The binder covered a largely nonpolar surface of its target, a putative oxidoreductase from Pseudomonadota. This surface ran from the strand at the start of the target chain, past a short loop, to the exposed face of a helix near the far end, with another helical stretch along one side and charged residues around the rim.

Target sequence: MISTASVAAYDGQIGQAAYAASKGGIVGMTLPIARDLARNGIRNMTIAPGIFGTPMLFGMPQEVQDALAAGVPFPSRLGTPQDYAKLACHIVENDMLNGEVIRLDGAIRLAPK

Starting binder, 89 residues: GLWEKFKKVTDEVGEEIFEQLMEAREDPDKQKATVAKMNKKLSKLNVKSKRMKSYPFEYAQMYGMFKKMGDEEALKMFDKVMEKKVLNQ

Folding the sequences together gives this model.
């Protein structure tokens, strides 16, 4: 099983208390669920994306998109579905990844606002 | 073949069973019942290892997510990996 959290579980911004709590719940339950299901042969992993390109984000002014991309230390761009897919594929291929949360975020740390 | 049987079982296991496990995360009896339902559906596969039981969940979740995102390249990449892992069982 692979769940999607968010970097907002760690770096929650002003106005994100409920969102951060929901994603923090996914982070917090990752390890205990992995332990609960281990006898059934079911692994549990969580990916916490940074700022990824979404249809909603692409509907914003280009200036906003560029500013968000510039906030990513490296590779200085929005995350893509291919970035996510590469990690998800590796999780499938590597059984030793179990009960862990991986930030996929280019080392971003969200500003307060 | 095995890949087609896997996709059929994955459709039956689906995102819905995963969501039920997440909703029941604080109730061990509900977790056991959901896993039992999943294992009954997985019995349609000639499963030889515990790892094969994890693949239907991983496939259903990621396939649904990549399809909703509308990214065909991500979907193809994941689908190739899953087919290879299933056929190597």
């Amino acid at each position: 099983m692979i769940s999607t959290a968010s970097v907002a579980a760690y770096d929650g911004q002003i106005g994100q208390a409920a969102y951060a709590a929901s994603k923090g719940g996914i982070v917090g339950m990752t390890l205990p669920i992995a332990r609960d299901l281990a006898r059934n042969g079911i692994r549990n992993m969580t990916i916490a994306p940074g700022i990824f390109g979404t249809p909603m984000l692409f509907g914003m002014p280009q200036e906003v998109q560029d500013a968000l991309a510039a906030g990513v230390p490296f590779p200085s761009r929005l995350g893509t579905p291919q970035d996510y897919a590469k990690l998800a594929c590796h999780i499938v291929e590597n059984d030793m990844l179990n009960g862990e949360v991986i930030r996929l975020d280019g080392a971003i740390r969200l500003a307060p606002k | 073949g095995l890949w087609e049987k896997f996709k059929k079982v994955t459709d039956e296991v689906g995102e819905e069973i995963f969501e039920q496990l997440m909703e029941a995360r604080e109730d061990p009896d509900k977790q056991k019942a959901t896993v039992a339902k999943m294992n009954k559906k997985l019995s349609k596969l000639n499963v030889k290892s515990k790892r094969m039981k994890s693949y239907p969940f991983e496939y259903a979740q990621m396939y649904g997510m990549f399809k909703k995102m509308g990214d065909e390249e991500a979907l193809k990449m994941f689908d190739k990996v899953m087919e290879k892992k299933v056929l190597n069982q």

All structures here were computed, and each verdict on binding came from assessing a modelled interface, with nothing measured. Every variant carried one or more replacements in the binder and was compared with the incumbent, the best design up to that point.

At the outset, the binder's fourth helix laid Phe57, Glu58 and Gln61 against target Met1, and Met65 and Phe66 against target Tyr84. Its fifth helix followed the target helix from Pro81 to Glu93.

The first variant combined Arg25Gln, Asn39Met, Glu58Tyr and Lys84Arg, and computed binding went up. Binder Glu58 had formed a salt bridge with target Arg43. Tyrosine instead hydrogen-bonded to that residue's backbone and kept contact with target Met1 and Val92, a plausible fit for a nonpolar patch with an exposed backbone group. Binder Met39 reached target Ile42, Arg84 paired with target Glu93, and position 25 shifted from target Met29 to Ile26. No replacement could be credited separately, and all four passed into the new incumbent.

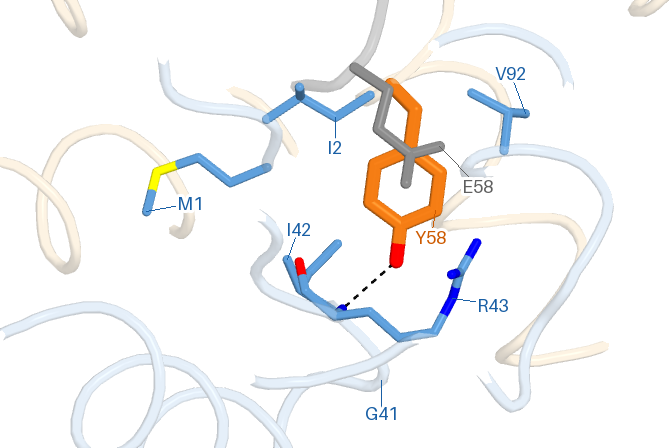
Glu58Tyr near target Met1, Ile42, Arg43 and Val92, with the old side chain in gray, the new one in orange and target residues in blue. Each close-up shows one of several predicted models, with close polar atoms joined by dashes; the text goes by what most predictions agree on, which may be fewer bonds.

Ala74Thr, made alone, was predicted to impair binding greatly. The alanine in the fifth helix had only grazed target Gln82 and Ala85. Threonine hydrogen-bonded to the first and packed against the second, while binder Lys32 lost touch with target Leu37. A branched side chain may have been too bulky where the helices approached closely, despite the added hydrogen bond.

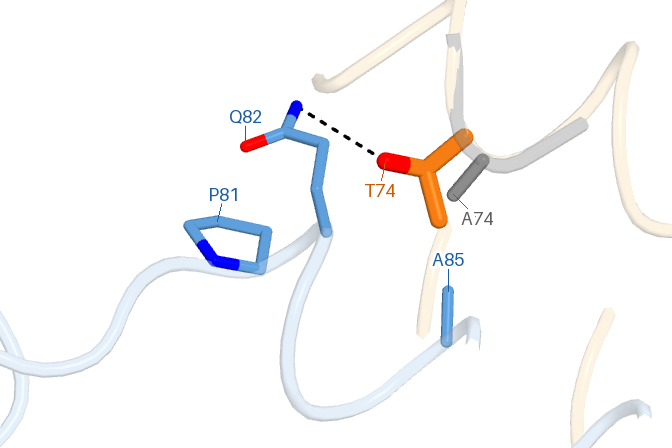
Ala74Thr beside target Pro81, Gln82 and Ala85.

With Phe57Trp, computed binding fell sharply. Phenylalanine had rested on both Met1 and Ile42 of the target, whereas tryptophan retained only Met1. The larger ring apparently could not settle against both nonpolar side chains at once.

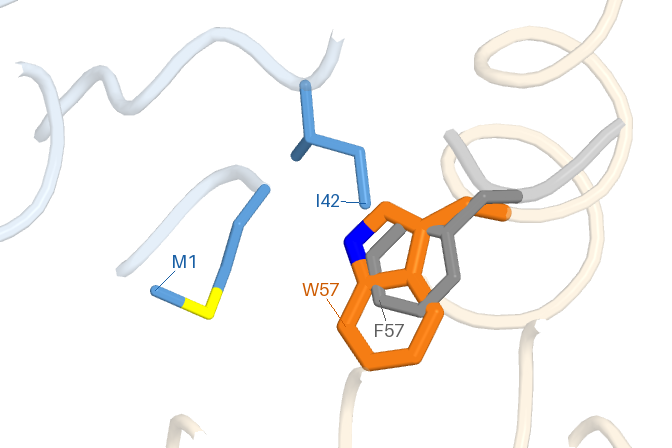
Phe57Trp with target Met1 and Ile42.

Tyr58Leu together with Glu73Lys came out far behind in the prediction, and the binder could not be placed reliably on the target. Leucine lacked the hydroxyl with which Tyr58 had bonded to the backbone of target Arg43. Binder Glu73 had merely brushed target Gln82, which made position 58 the likelier cause, although the charge reversal could also have mattered.

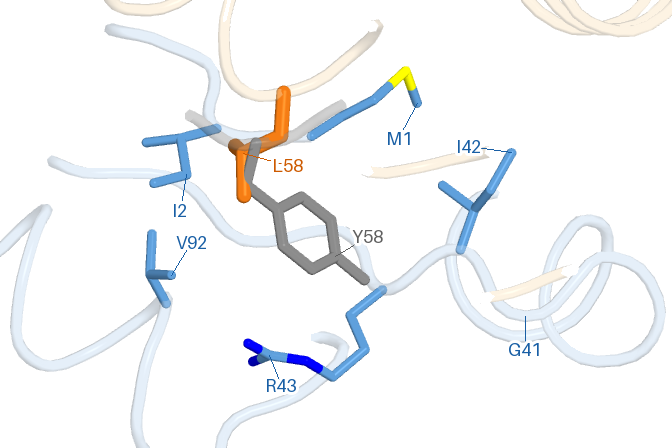
Tyr58Leu among target Met1, Ile42, Arg43 and Val92.

Pairing Met39Arg with Met77Gln drove computed binding far down and left the binding geometry uncertain. Binder Met39 had lain against target Ile42, and Met77 against target Ala85 and Lys86. Both replacements put polar groups where methionine had supplied flexible, nonpolar packing, so either could have been costly.

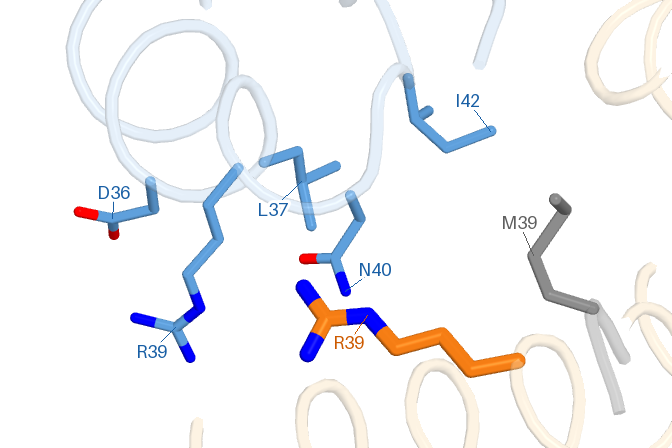
Met39Arg near target Leu37, Asn40 and Ile42, with the variant superimposed on the earlier design's pose.

The next variant carried Tyr58Gln, Phe66Asn, Met77Glu and Lys85Ile, and it finished far behind in the prediction. No dependable complex emerged. It had given up the binder's ring against target Met1 and Val92, its ring against target Tyr84 and Ala85, and its methionine against target Ala85 and Lys86, all for polar side chains. It also lacked the lysine beside target Glu93. The loss of so much nonpolar surface was a likely cause.

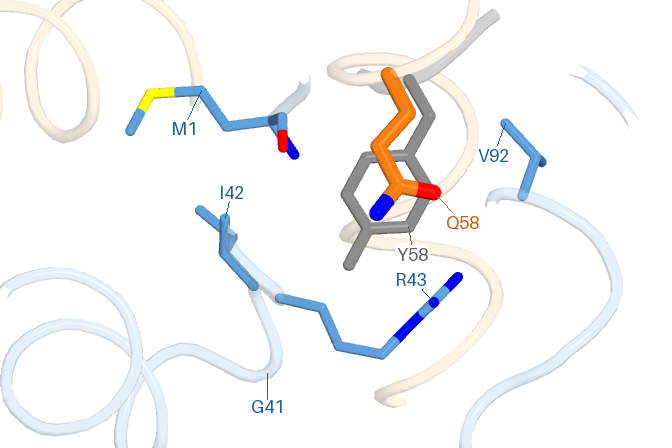
Tyr58Gln near target Met1, Ile42, Arg43 and Val92.

Ile17Val and Thr34Ile, introduced together, were predicted to improve binding. Neither position, in the binder's second and third helices, made lasting contact with the target before or after. The only gain was between binder Glu73 and target Gln82, so the contacts offered little explanation. Both replacements were carried forward in the new incumbent.

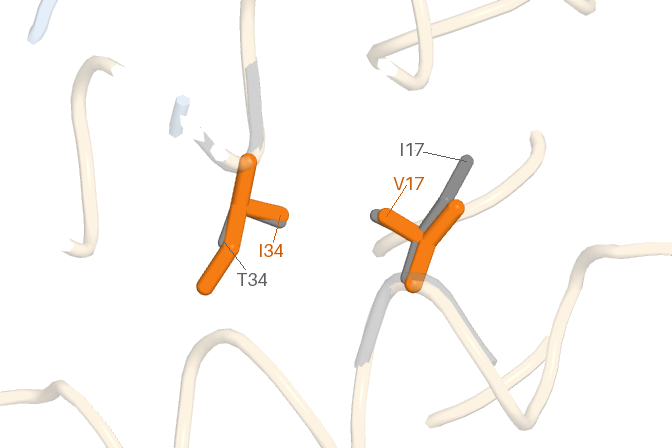
Ile17Val and Thr34Ile, with no target residue close enough to be drawn.

When Gln25Glu was combined with Phe78Tyr, computed binding went down. Binder position 25, in a loop, still touched target Ile26, and position 78 still touched target Cys89, although binder Lys50 came away from target Gly41. Adding a charge and a hydroxyl next to these nonpolar partners may have cost favorable interactions with water while giving nothing back.

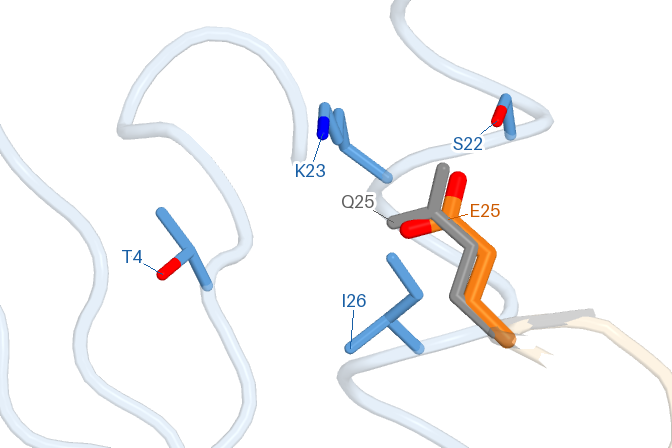
Gln25Glu near target Thr4, Ser22, Lys23 and Ile26.

Ser54His, Tyr58His, Met62Asn and Met65Phe, all in the fourth helix, together put the variant far behind in the prediction. Its position on the target was unresolved. In the incumbent, Ser54 had sat at the edge of target Gly41 and Ile42, Tyr58 had bonded to the backbone of target Arg43, Met62 had touched target Ile2, and Met65 had touched target Tyr84. Changing size or polarity at so many points probably spoiled the fit of this face.

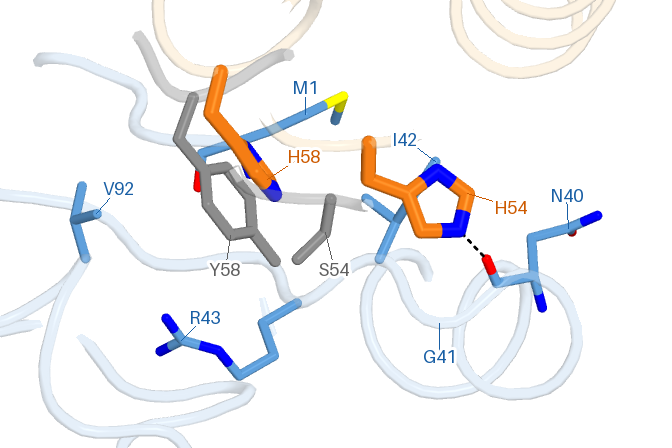
Tyr58His and Ser54His near target Met1, Gly41, Ile42, Arg43 and Val92.

Gln31Thr with Tyr58Trp was predicted to impair binding severely, again without a trustworthy arrangement of the two chains. Both original binder residues had touched target Met1. Threonine offered less reach than glutamine, and tryptophan, though aromatic, was bulkier than tyrosine and could not present a hydrogen-bonding group in the same place.

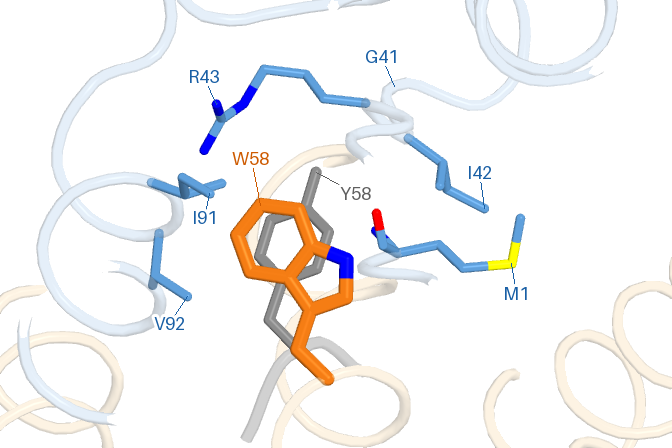
Tyr58Trp among target Met1, Ile42, Arg43, Ile91 and Val92.

For Tyr58Phe plus Ala74Asn, computed binding dropped steeply. The phenylalanine packed broadly, against target Met1, Ile2, Arg43, Ile91 and Val92, but the backbone hydrogen bond was gone. Asparagine pressed on target Ala85, while nearby binder Phe66, Asp71 and Glu73 lost their contacts with target Tyr84, Pro81 and Gln82, respectively. Since enlarging position 74 had already been costly alone, the missing hydroxyl could not be assigned all the blame.

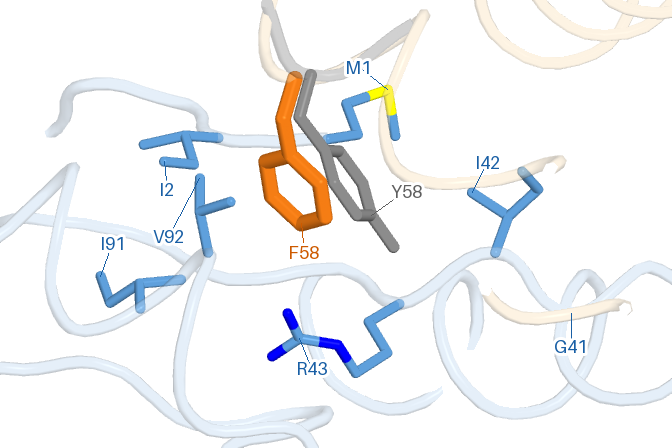
Tyr58Phe among target Met1, Ile2, Arg43, Ile91 and Val92.

A variant bearing Gln31His and Glu73Lys came out far behind in the prediction. Histidine did not maintain glutamine's contact with target Met1, and lysine scarcely reached target Gln82. The neighboring region also rearranged. Binder Phe18 and Met22 gained contacts, but Glu26 lost its hydrogen bond to target Ser22, and Gln25 and Pro28 left target Ile26 and Met29. This suggested a less favorable seating of that edge of the binder.

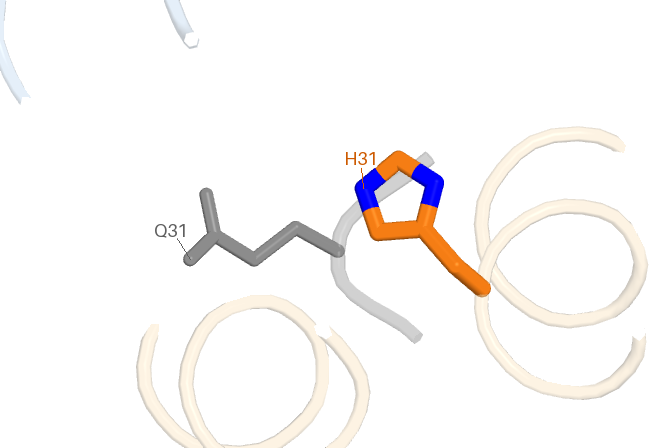
Gln31His, with the old binder superimposed on the new pose and no target residue near enough to be drawn.

The single replacement Phe57Met lowered computed binding greatly. Methionine held on to neither Met1 nor Ile42 of the target. Binder Val35 and Tyr58 also lost target Ile42, and new contacts from binder Ser54 and Phe78 did not compensate. With tryptophan having failed too, the position seemed to need the particular shape of phenylalanine as well as its nonpolar character.

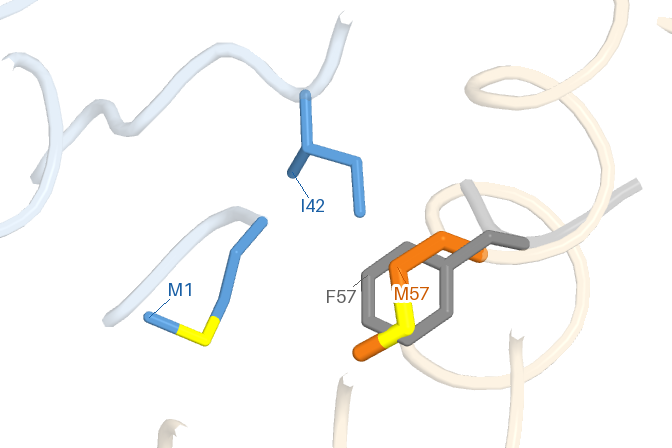
Phe57Met with target Met1 and Ile42.

Lys32Asn, Ser54Met, Phe66Met and Val81Tyr were then combined, and the variant fell far behind in the prediction. The model gave no convincing placement. Asparagine could not reproduce the salt bridge from binder Lys32 to target Asp36, and methionine removed the ring against target Tyr84. The other replacements added bulk beside target Gly41 and Cys89. Any of these could have contributed.

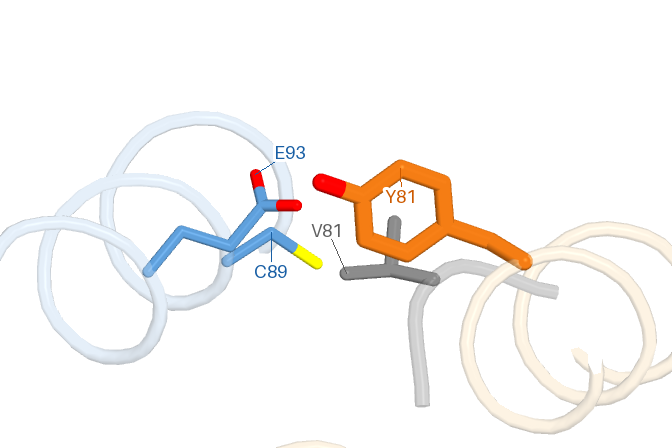
Val81Tyr near target Cys89 and Glu93, with the variant overlaid on the earlier design's pose.

Phe66Asp on its own was predicted to impair binding heavily, leaving no well-defined complex. The phenylalanine, in the fourth helix, had covered target Tyr84 and Ala85. Aspartate was short, charged and costly to remove from water. Along with the earlier asparagine and methionine variants, this pointed to a need for a broad nonpolar ring here.

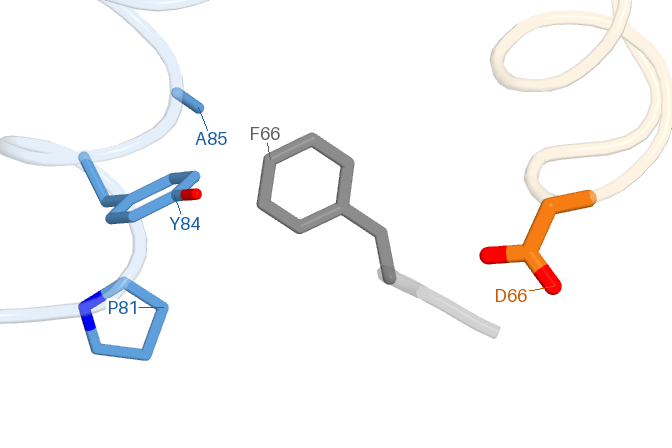
Phe66Asp near target Pro81, Tyr84 and Ala85, with the variant placed on the earlier design's pose.

With Val81Gly, computed binding went up. Valine in the fifth helix had packed against target Cys89 and Glu93, whereas glycine hardly touched Cys89. Binder Met82 gained contact with target Val92, although Arg84 lost its salt bridge to target Glu93 and Lys50 left target Gly41. Glycine usually destabilizes a helix, but removing the side chain may have let this one settle more comfortably against the target. The variant became the incumbent.

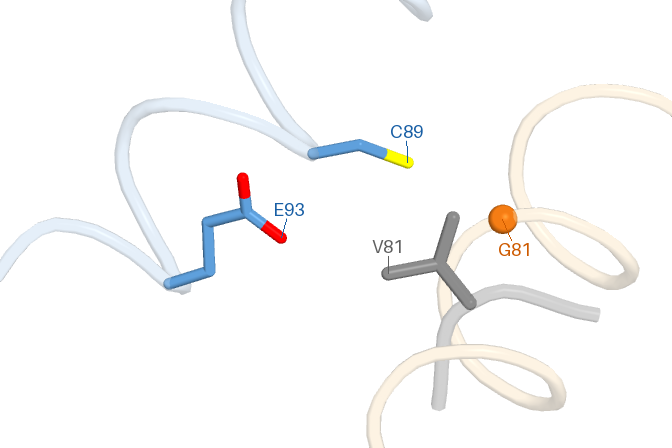
Val81Gly beside target Cys89 and Glu93.

Ala36Trp accompanied by Phe57Tyr sent computed binding far down. Tryptophan in the third helix packed against target Asn40, which alanine had barely reached, but binder Val35 lost target Leu37. Tyrosine kept target Met1 and lost Ile42, just as tryptophan had at position 57. Even an added hydroxyl may have disturbed that fit, though its effect was not isolated.

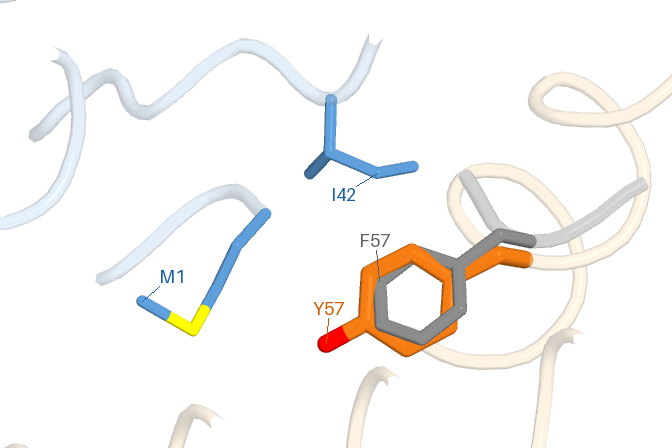
Phe57Tyr with target Met1 and Ile42.

Combining Phe57Ile and Gln61Asn left the variant far behind in the prediction. Isoleucine touched target Ile42 but not Met1. The shorter asparagine preserved the hydrogen bond to the backbone of target Ile2, yet gave up glutamine's packing on Met1 and Ile2. Binder Tyr58 also lost target Ile42. New contacts from binder Met62 and Met69 to target Tyr84 apparently could not offset the looser hold on the start of the target chain.

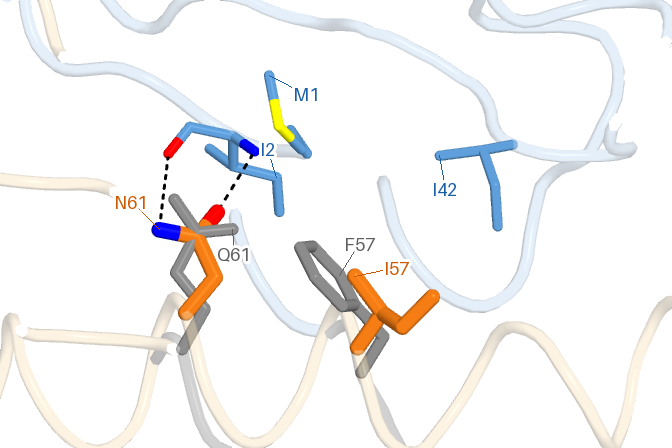
Gln61Asn and Phe57Ile near target Met1, Ile2 and Ile42.

Val9Leu, Gln25Glu, Gln31Met and Tyr58Glu were jointly predicted to impair binding greatly. Binder position 9 stayed clear of the target, Glu25 touched target Ile26, and Met31 kept the contact with target Met1. Glu58 restored the original salt bridge to target Arg43 and still touched target Val92, but it surrendered the backbone hydrogen bond and the packing on target Met1 and Ile42. Binder Phe57 lost target Ile42 as well. New backbone hydrogen bonds from binder Ser54 and Lys85 did not rescue the variant, suggesting that polar links were a poor exchange for this packing.

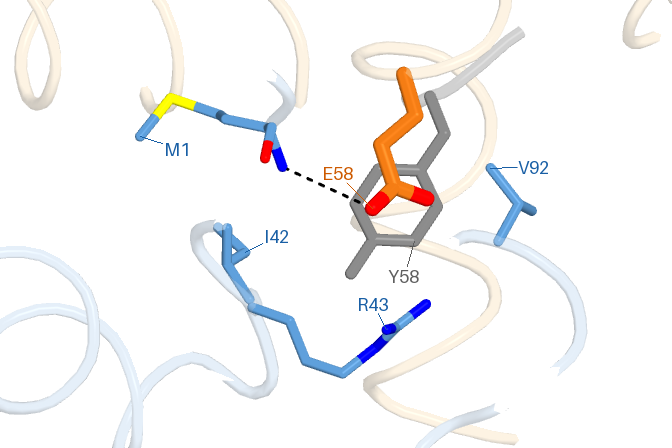
Tyr58Glu among target Met1, Ile42, Arg43 and Val92.

The best design overall was therefore the incumbent carrying Ile17Val, Arg25Gln, Thr34Ile, Asn39Met, Glu58Tyr, Val81Gly and Lys84Arg. It came out far ahead of the starting binder in the prediction, with a confidently modelled interface.

Final binder: GLWEKFKKVTDEVGEEVFEQLMEAQEDPDKQKAIVAKMMKKLSKLNVKSKRMKSYPFYYAQMYGMFKKMGDEEALKMFDKGMERKVLNQ

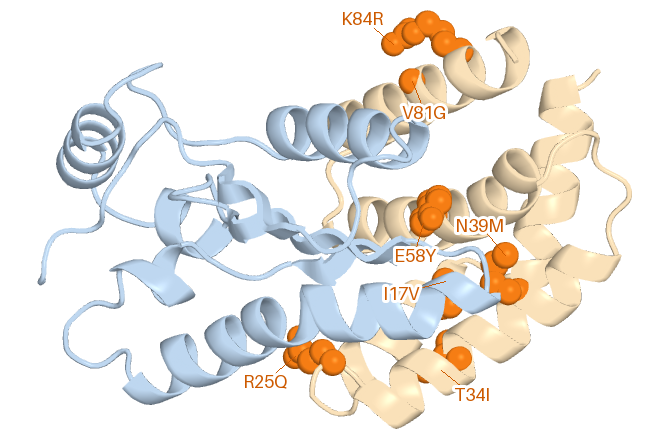
The final complex, with the target in pale blue, the binder in pale orange and side chains that differ from the start as orange spheres.

The predictions favored a binder whose fourth helix fitted aromatic rings closely to the target's nonpolar patches. Binder position 57 called for phenylalanine, the only residue tried that spanned target Met1 and Ile42. Position 66 favored a ring over target Tyr84 and Ala85. At position 58, tyrosine combined packing on target Met1, Ile42 and Val92 with a hydrogen bond to the Arg43 backbone, although every change there came with others. On similarly shared evidence, the predictions favored glutamine at binder positions 31 and 61 around target Met1, methionine at 39, 62, 65 and 77, and Lys32 opposite target Asp36.

Along the fifth helix they favored small residues, with alanine at 74 and glycine at 81. The changes to avoid were added bulk at those close approaches, charged or polar groups in place of the nonpolar core, and new hydrogen bonds or salt bridges obtained at the expense of packing.